Target, an integron gene cassette protein from Paenibacillus: MPHIKAIQTPLGELHGRDAVYLDQVHMNYAKKELVLKGEINGGLASEAVDDFVPYELIFTGVYYFNMIELDVALDMPEQKYTQGSSFDELTDTPLLATIASARGKNLKHFLLKTYDDILEIACRDYKMTI

Starting design, a 90-residue minibinder: QLSLERRRRAREANRDLVRLLRRAPGSSPEEFERALEAFLRAYESPEFRADILRMFESHYEFLVRYPRGEGQAEFLEDFRKFLEELRERQ

This is the structural model for those sequences.
Amino acid sequence: MPHIKAIQTPLGELHGRDAVYLDQVHMNYAKKELVLKGEINGGLASEAVDDFVPYELIFTGVYYFNMIELDVALDMPEQKYTQGSSFDELTDTPLLATIASARGKNLKHFLLKTYDDILEIACRDYKMTI
Amino acid sequence: QLSLERRRRAREANRDLVRLLRRAPGSSPEEFERALEAFLRAYESPEFRADILRMFESHYEFLVRYPRGEGQAEFLEDFRKFLEELRERQ
């Protein structure tokens, strides 16, 4: 059974579709690095801030990246995106089991829900700068 | 293009709502209600109505989960009632 854990960002937990706005997506293929930039709605962060806050997310050692427009994802027959926080780590997932058979077990599985898109990433690590 | 403009409007509305909700525990029920009505007049439109409802739901559920101190119960009850009224308009 997959386990979902809300990531504790520098602003604490983030919740809802209105918490994270995605402005830029950059993939550095040679480095296997995914860089996301945008703003966080500080009012929907558990360490609340009374404004929007710019962020940068860098995922390193990326082996899987998927981005689905949110309204398309919500229309899919299987609703796997309706639980958890805006930024979750998933464990014991079929995706990790598949990748582990080819690349070993030192990988993490993330789900990021933004205003317009849902992003799913399997990678070695991430860094969030605020 | 429409997604980008809708995203910009959503950010503007969310920023204003955050500021309104920050002041809510320190205001009277009448002041809070007037502020919410003014917010709706500023942002309500047929194209944006679903976004506003979802936005209010997100903020309400968040404040229930992460209350910002003592004395939140009355303000949150007023917010809950307002949200129920908005849902009934759908």

The site spanned target strands carrying Y21, D23, E39, N41 and F52, and loops including E13 to D18, G42 to D51, and Y115 and D116. It was largely acidic, with aromatic patches. The binder met it through helix 1, helix 3 and the loop following helix 3. All structures and binding outcomes here were computed, and none was measured.

Round 1. The binder with A10S/E47S was predicted to outbind the starting design. In helix 1, A10 had rested against target Y115. Serine kept that contact and added hydrogen bonds to target D18 and Y21, suggesting that a small hydroxyl suited this polar spot. Binder position 47, in a loop, made no lasting contact either way. Both substitutions were carried forward.

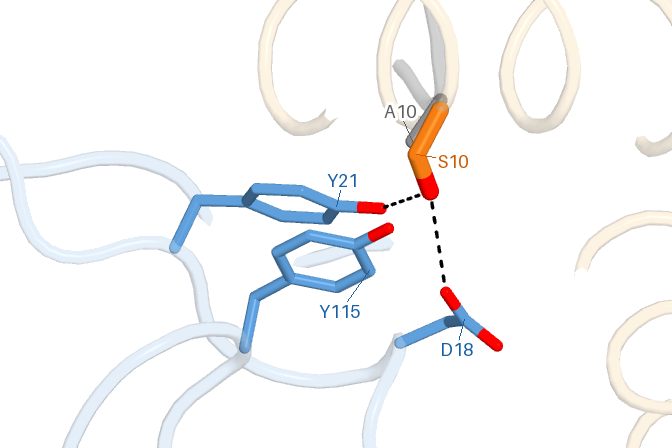
A10S beside target D18, Y21 and Y115, with the old side chain gray, the new one orange and target residues blue. Here and below, any dashes link polar atoms that lie close in one sampled model; the text follows the consensus of the predictions, so the two can differ.

Round 2. The binder bearing R6L/R22Q was predicted to engage the target less tightly than the best design so far. Both positions lay in helix 1. Leucine lost the contact of R6 with target Y115. Glutamine stayed against target D50 and hydrogen-bonded to it, but removed a positive charge beside that acid. Either loss could have mattered.

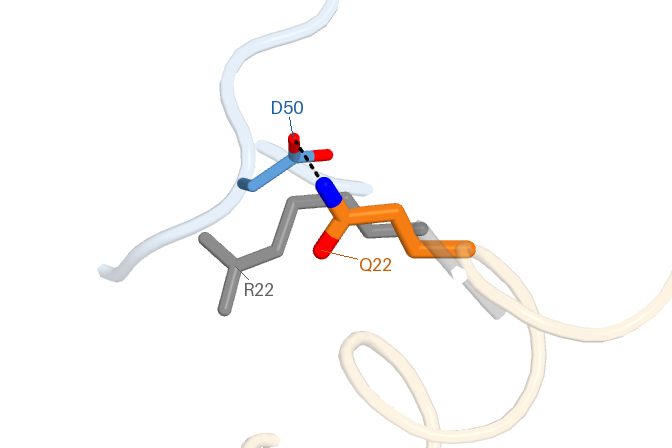
R22Q with target D50.

Round 3. In the R11F/F62E variant, predicted recognition of the target was far poorer. No reliable complex emerged. Binder R11, in helix 1, had lain against target Y21 and F52 while forming salt bridges with D23 and E39. Binder F62, in helix 3, had covered target H15, L44, A45 and S46. The pair probably removed both charge pairing and a hydrophobic anchor.

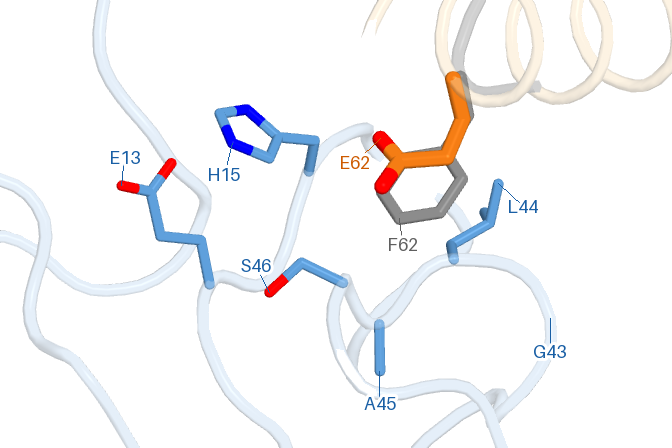
F62E laid onto the earlier pose, with target E13, H15 and G43 to S46.

Round 4. The R19L/R68K variant was predicted to be neither stronger nor weaker than the best design so far. Helix 1 residue R19 had only grazed target D51, and leucine made no lasting contact. Loop residue R68 had hydrogen-bonded to the target G43 backbone and leaned on A48, whereas lysine merely brushed A48. These losses appeared tolerable, but the pair was not kept.

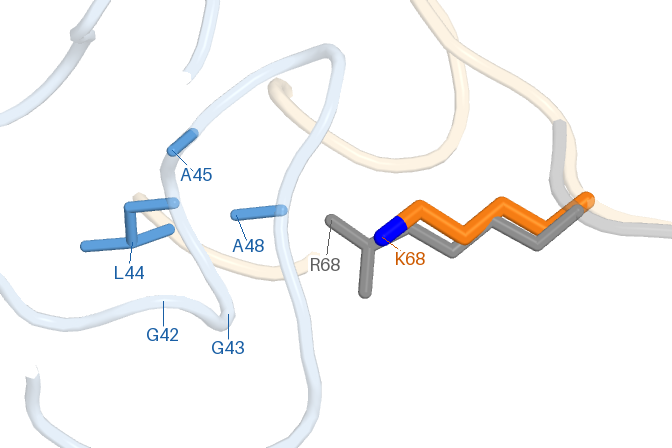
R68K with target G42 to A45 and A48.

Round 5. Relative to the best design so far, S3A/R11E made a poorer predicted binder. Alanine removed the hydrogen bond from S3, early in helix 1, to target D116. Glutamate at binder position 11 still touched target F52, but lost both salt bridges and placed a negative charge near target E39, which was probably repulsive.

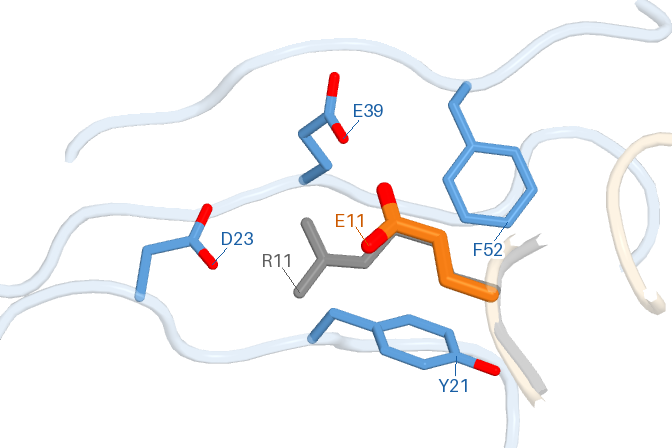
R11E with target Y21, D23, E39 and F52.

Round 6. For R7Y/Y66Q, the predicted call was far worse. Helix 1 residue R7 had contacted target Y21 and Y115, hydrogen-bonded to the L22 backbone and paired with D116. Tyrosine kept the Y21 and L22 contacts and hydrogen-bonded to D23, but lost the others. In the binder loop, Y66 had hydrogen-bonded to target E13 and lain against H15 and S46, while glutamine only skimmed S46. Losing a salt bridge and a ring together may explain the drop.

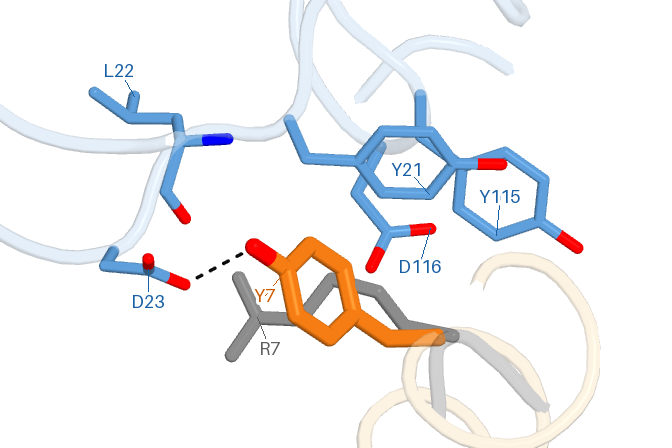
R7Y with target Y21, L22, D23, Y115 and D116.

Round 7. The binder with R7L/R65S was predicted to underperform the best design so far by a wide margin. Of the contacts of binder R7, leucine retained only target Y21. Serine, in helix 3, was too short and uncharged to replace the salt bridge from R65 to target E13. Charge pairing was thus lost at both ends of the interface.

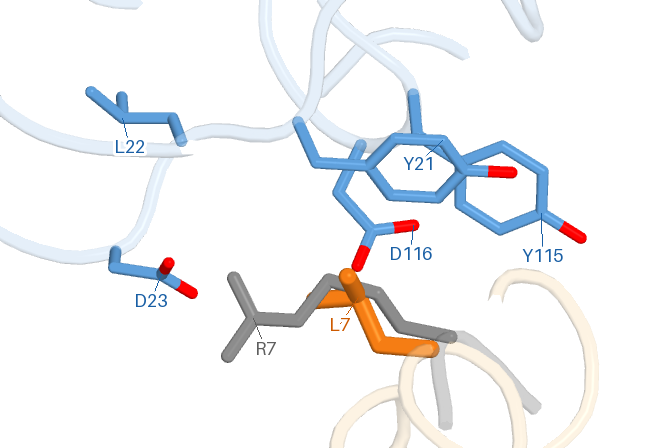
R7L with target Y21, L22, D23, Y115 and D116.

Round 8. The binder bearing R11W/R22W was predicted to engage the target far less tightly. It could not be placed with confidence. Two bulky, neutral rings replaced arginines that had faced target D23, E39 and D50, so crowding and lost charge were both plausible causes.

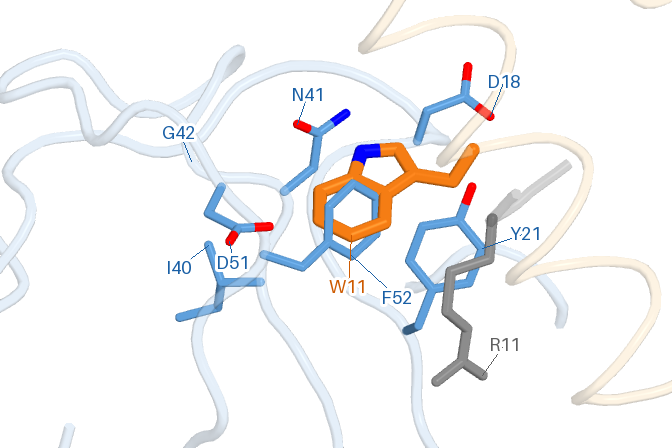
R11W laid onto the earlier pose, with target D18, Y21, I40 to G42, D51 and F52.

Round 9. In the S3R/S58E variant, predicted recognition was better. Arginine turned the hydrogen bond of binder S3 to target D116 into salt bridges with D116 and D117. In helix 3, S58 had hardly reached target D18 and L44. Glutamate lay against G16 and D18 and hydrogen-bonded to the R17 backbone, apparently at a tolerable cost from the like charge of D18. Binder S10 traded its bonds to target D18 and Y21 for one to Y115. Both substitutions were carried forward.

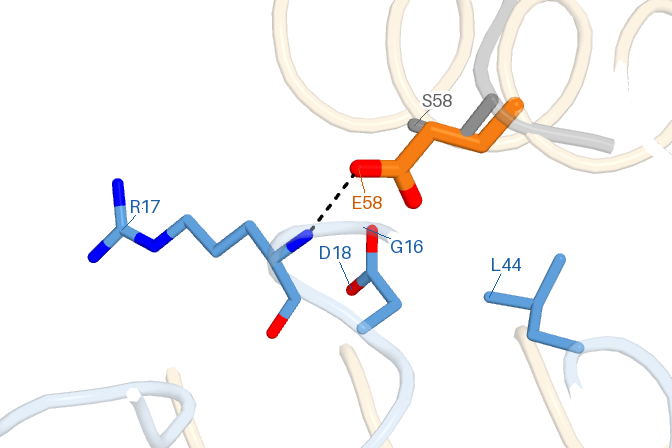
S58E with target G16, R17, D18 and L44.

Round 10. The R15E/E58K variant was the weaker predicted binder against the best design so far. In helix 1, glutamate kept the contact of R15 with target F52 but lost its salt bridge to E39. Lysine at binder position 58 left target G16 to D18 for L44, giving up the backbone hydrogen bond. Both reversals removed a polar interaction, and either could have been responsible.

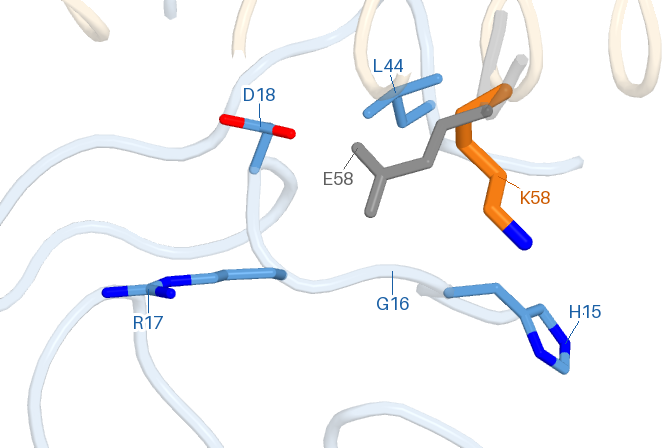
E58K with target H15 to D18 and L44.

Round 11. Relative to the best design so far, R11Q/R54Y made a far poorer predicted binder. Glutamine preserved the contacts of binder R11 with target Y21 and F52, but offered one hydrogen bond to E39 in place of two salt bridges. In helix 3, tyrosine relieved the like-charge approach of R54 to target R17 but lost its salt bridge to D18. Neutral contacts seemed a poor exchange for charged ones.

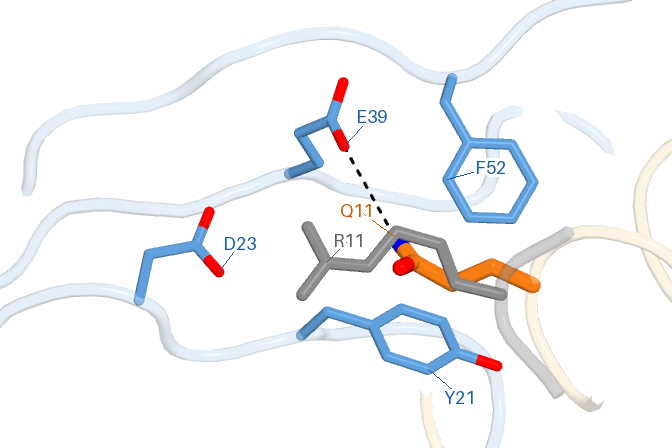
R11Q with target Y21, D23, E39 and F52.

Round 12. For R6P/R15P, the predicted call was far worse. No trustworthy pose was found. Binder R6 had hydrogen-bonded to target Y115, and binder R15 had engaged target E39 and F52. Besides removing those side chains, prolines lack the backbone NH that a helix needs, and probably distorted helix 1.

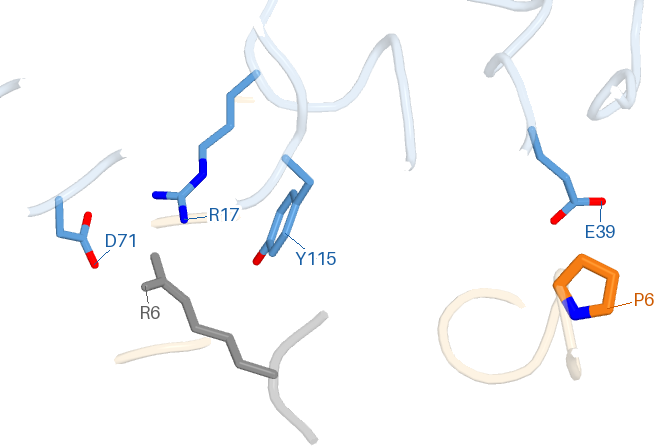
R6P laid onto the earlier pose, with target R17, E39, D71 and Y115.

Round 13. The binder with R15K/Y66F was predicted to outbind the best design so far. Lysine preserved both the salt bridge to target E39 and the contact with F52. Phenylalanine gave up the hydrogen bond to target E13 but lay against H15 as well as S46, suggesting that the ring mattered more than the hydroxyl. Both substitutions were carried forward.

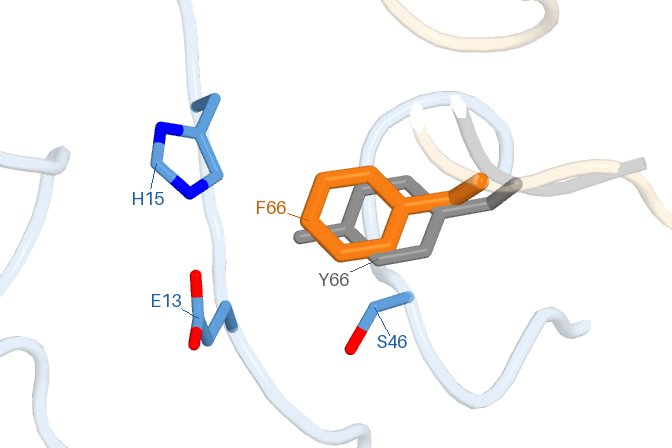
Y66F with target E13, H15 and S46.

Round 14. The binder bearing R65Q/R68Y was predicted to engage the target far less tightly. Its placement was uncertain. Binder R65 had paired with target E13, while R68 had contacted target G43 and A48 and, by this stage, paired with D50. Neither neutral replacement could supply a salt bridge.

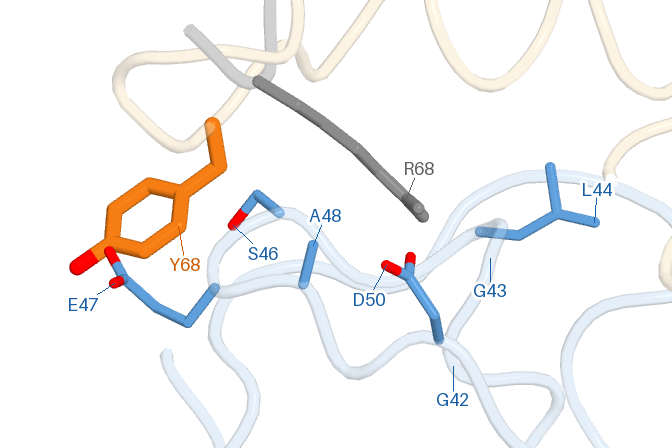
R68Y laid onto the earlier pose, with target G42 to L44, S46 to A48 and D50.

Round 15. In the K15R/R65K variant, predicted recognition was far poorer. Both substitutions kept their salt bridges, binder position 15 to target E39 and position 65 to target E13. Elsewhere, binder F66 lost target H15, binder H59 lost target G43, and several hydrogen bonds rearranged. The contacts did not explain so large a drop.

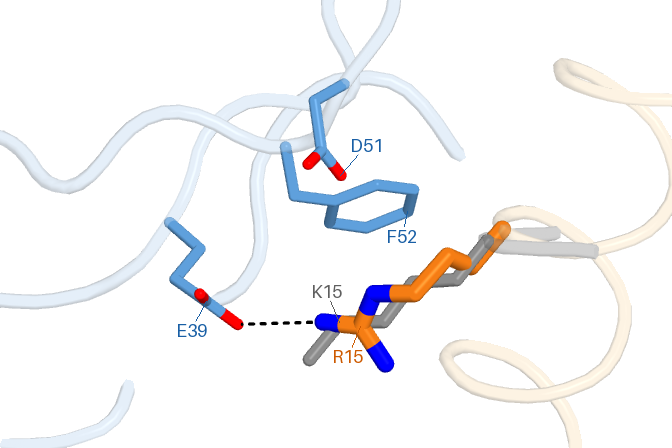
K15R with target E39, D51 and F52.

Round 16. The R22K/F66N variant was the weaker predicted binder against the best design so far. Lysine touched target D50 as arginine had. Asparagine lost target H15 and scarcely reached S46, while binder F62 also lost H15 and binder R65 lost its salt bridge to target E13. The ring may have helped seat this whole end of the binder.

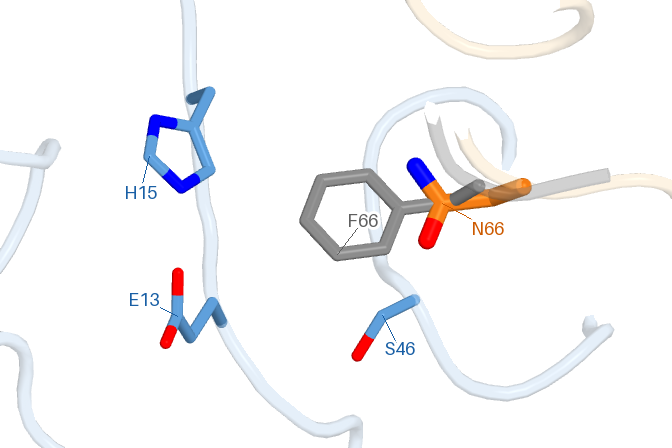
F66N with target E13, H15 and S46.

Round 17. Relative to the best design so far, E58R/R68L made a far poorer predicted binder. Arginine gained a salt bridge to target D18, but approached the positive target R17 and lost the backbone hydrogen bonds that E58 had made to both. Leucine kept none of the contacts of binder R68. The pose shifted, and binder R7 left target Y21. One new charge pair apparently could not offset these losses.

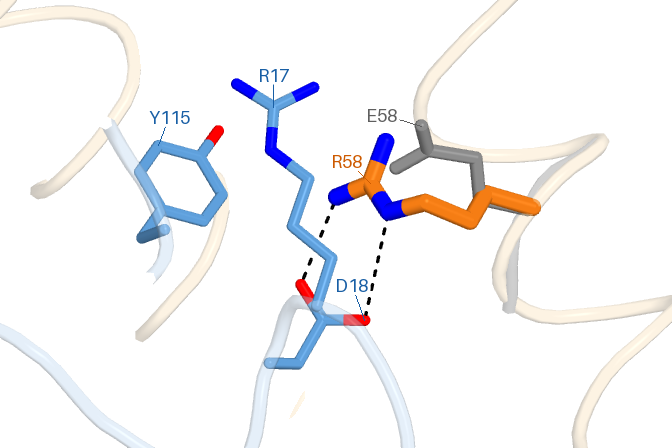
E58R with target R17, D18 and Y115, the old binder laid onto the new pose.

Round 18. For S10V/R22Y, the predicted call was far worse. Valine still touched target Y115 but could not hydrogen-bond to it. Tyrosine kept the contact with target D50 and added hydrogen bonds to N41 and the G43 backbone. The pose shifted, however, and binder R7 again left target Y21, so the new bonds may have come at the expense of the wider fit.

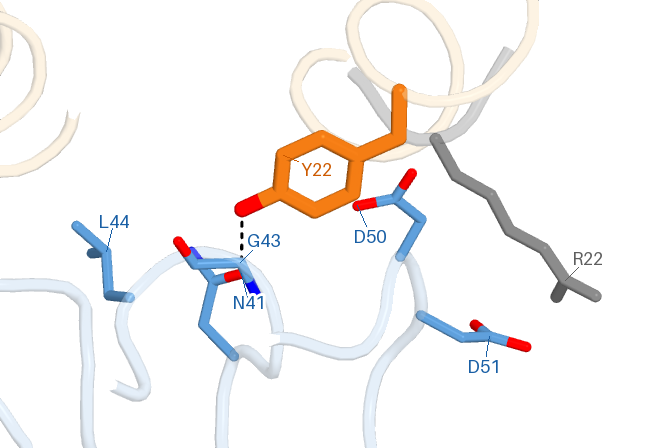
R22Y with target N41, G43, L44, D50 and D51, the old binder laid onto the new pose.

The overall best was the round 13 design, carrying S3R/A10S/R15K/E47S/S58E/Y66F. It had a confidently modelled interface and was predicted to bind far better than the start.

Final design: QLRLERRRRSREANKDLVRLLRRAPGSSPEEFERALEAFLRAYESPSFRADILRMFEEHYEFLVRFPRGEGQAEFLEDFRKFLEELRERQ

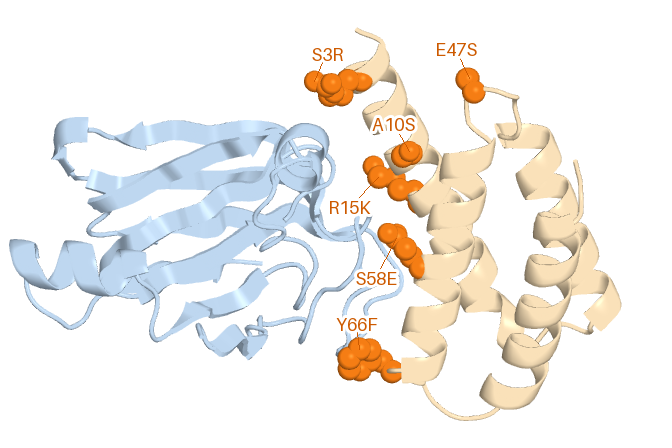
The final complex, with the target pale blue, the binder pale orange and side chains differing from the start as orange spheres.

Because substitutions came in pairs, each position's role remained an inference. The predictions favored long, positive binder side chains facing the target's acids: R3 near E69 and D116, R11 at D23 and E39, K15 at E39, R54 at D18, R65 at E13, and R22 and R68 near D50. Binder R7 and R11 also lay across target Y21, and every variant replacing either fared worse. Lysine was tolerated at binder position 68 in an earlier design, but was not shown to be safe at 65.

The favored binder also had a small hydroxyl at position 10 beside target Y115, glutamate at 58 against the backbone of target R17 and D18, and phenylalanines at 62 and 66 over target H15 and S46. The never-varied binder N14 and H59 hydrogen-bonded to target N41. The predictions argued against neutralizing or reversing the interface's positive charges, placing bulky rings at binder positions 7, 11 or 22, replacing the rings at 62 and 66 with polar side chains, and putting proline in helix 1.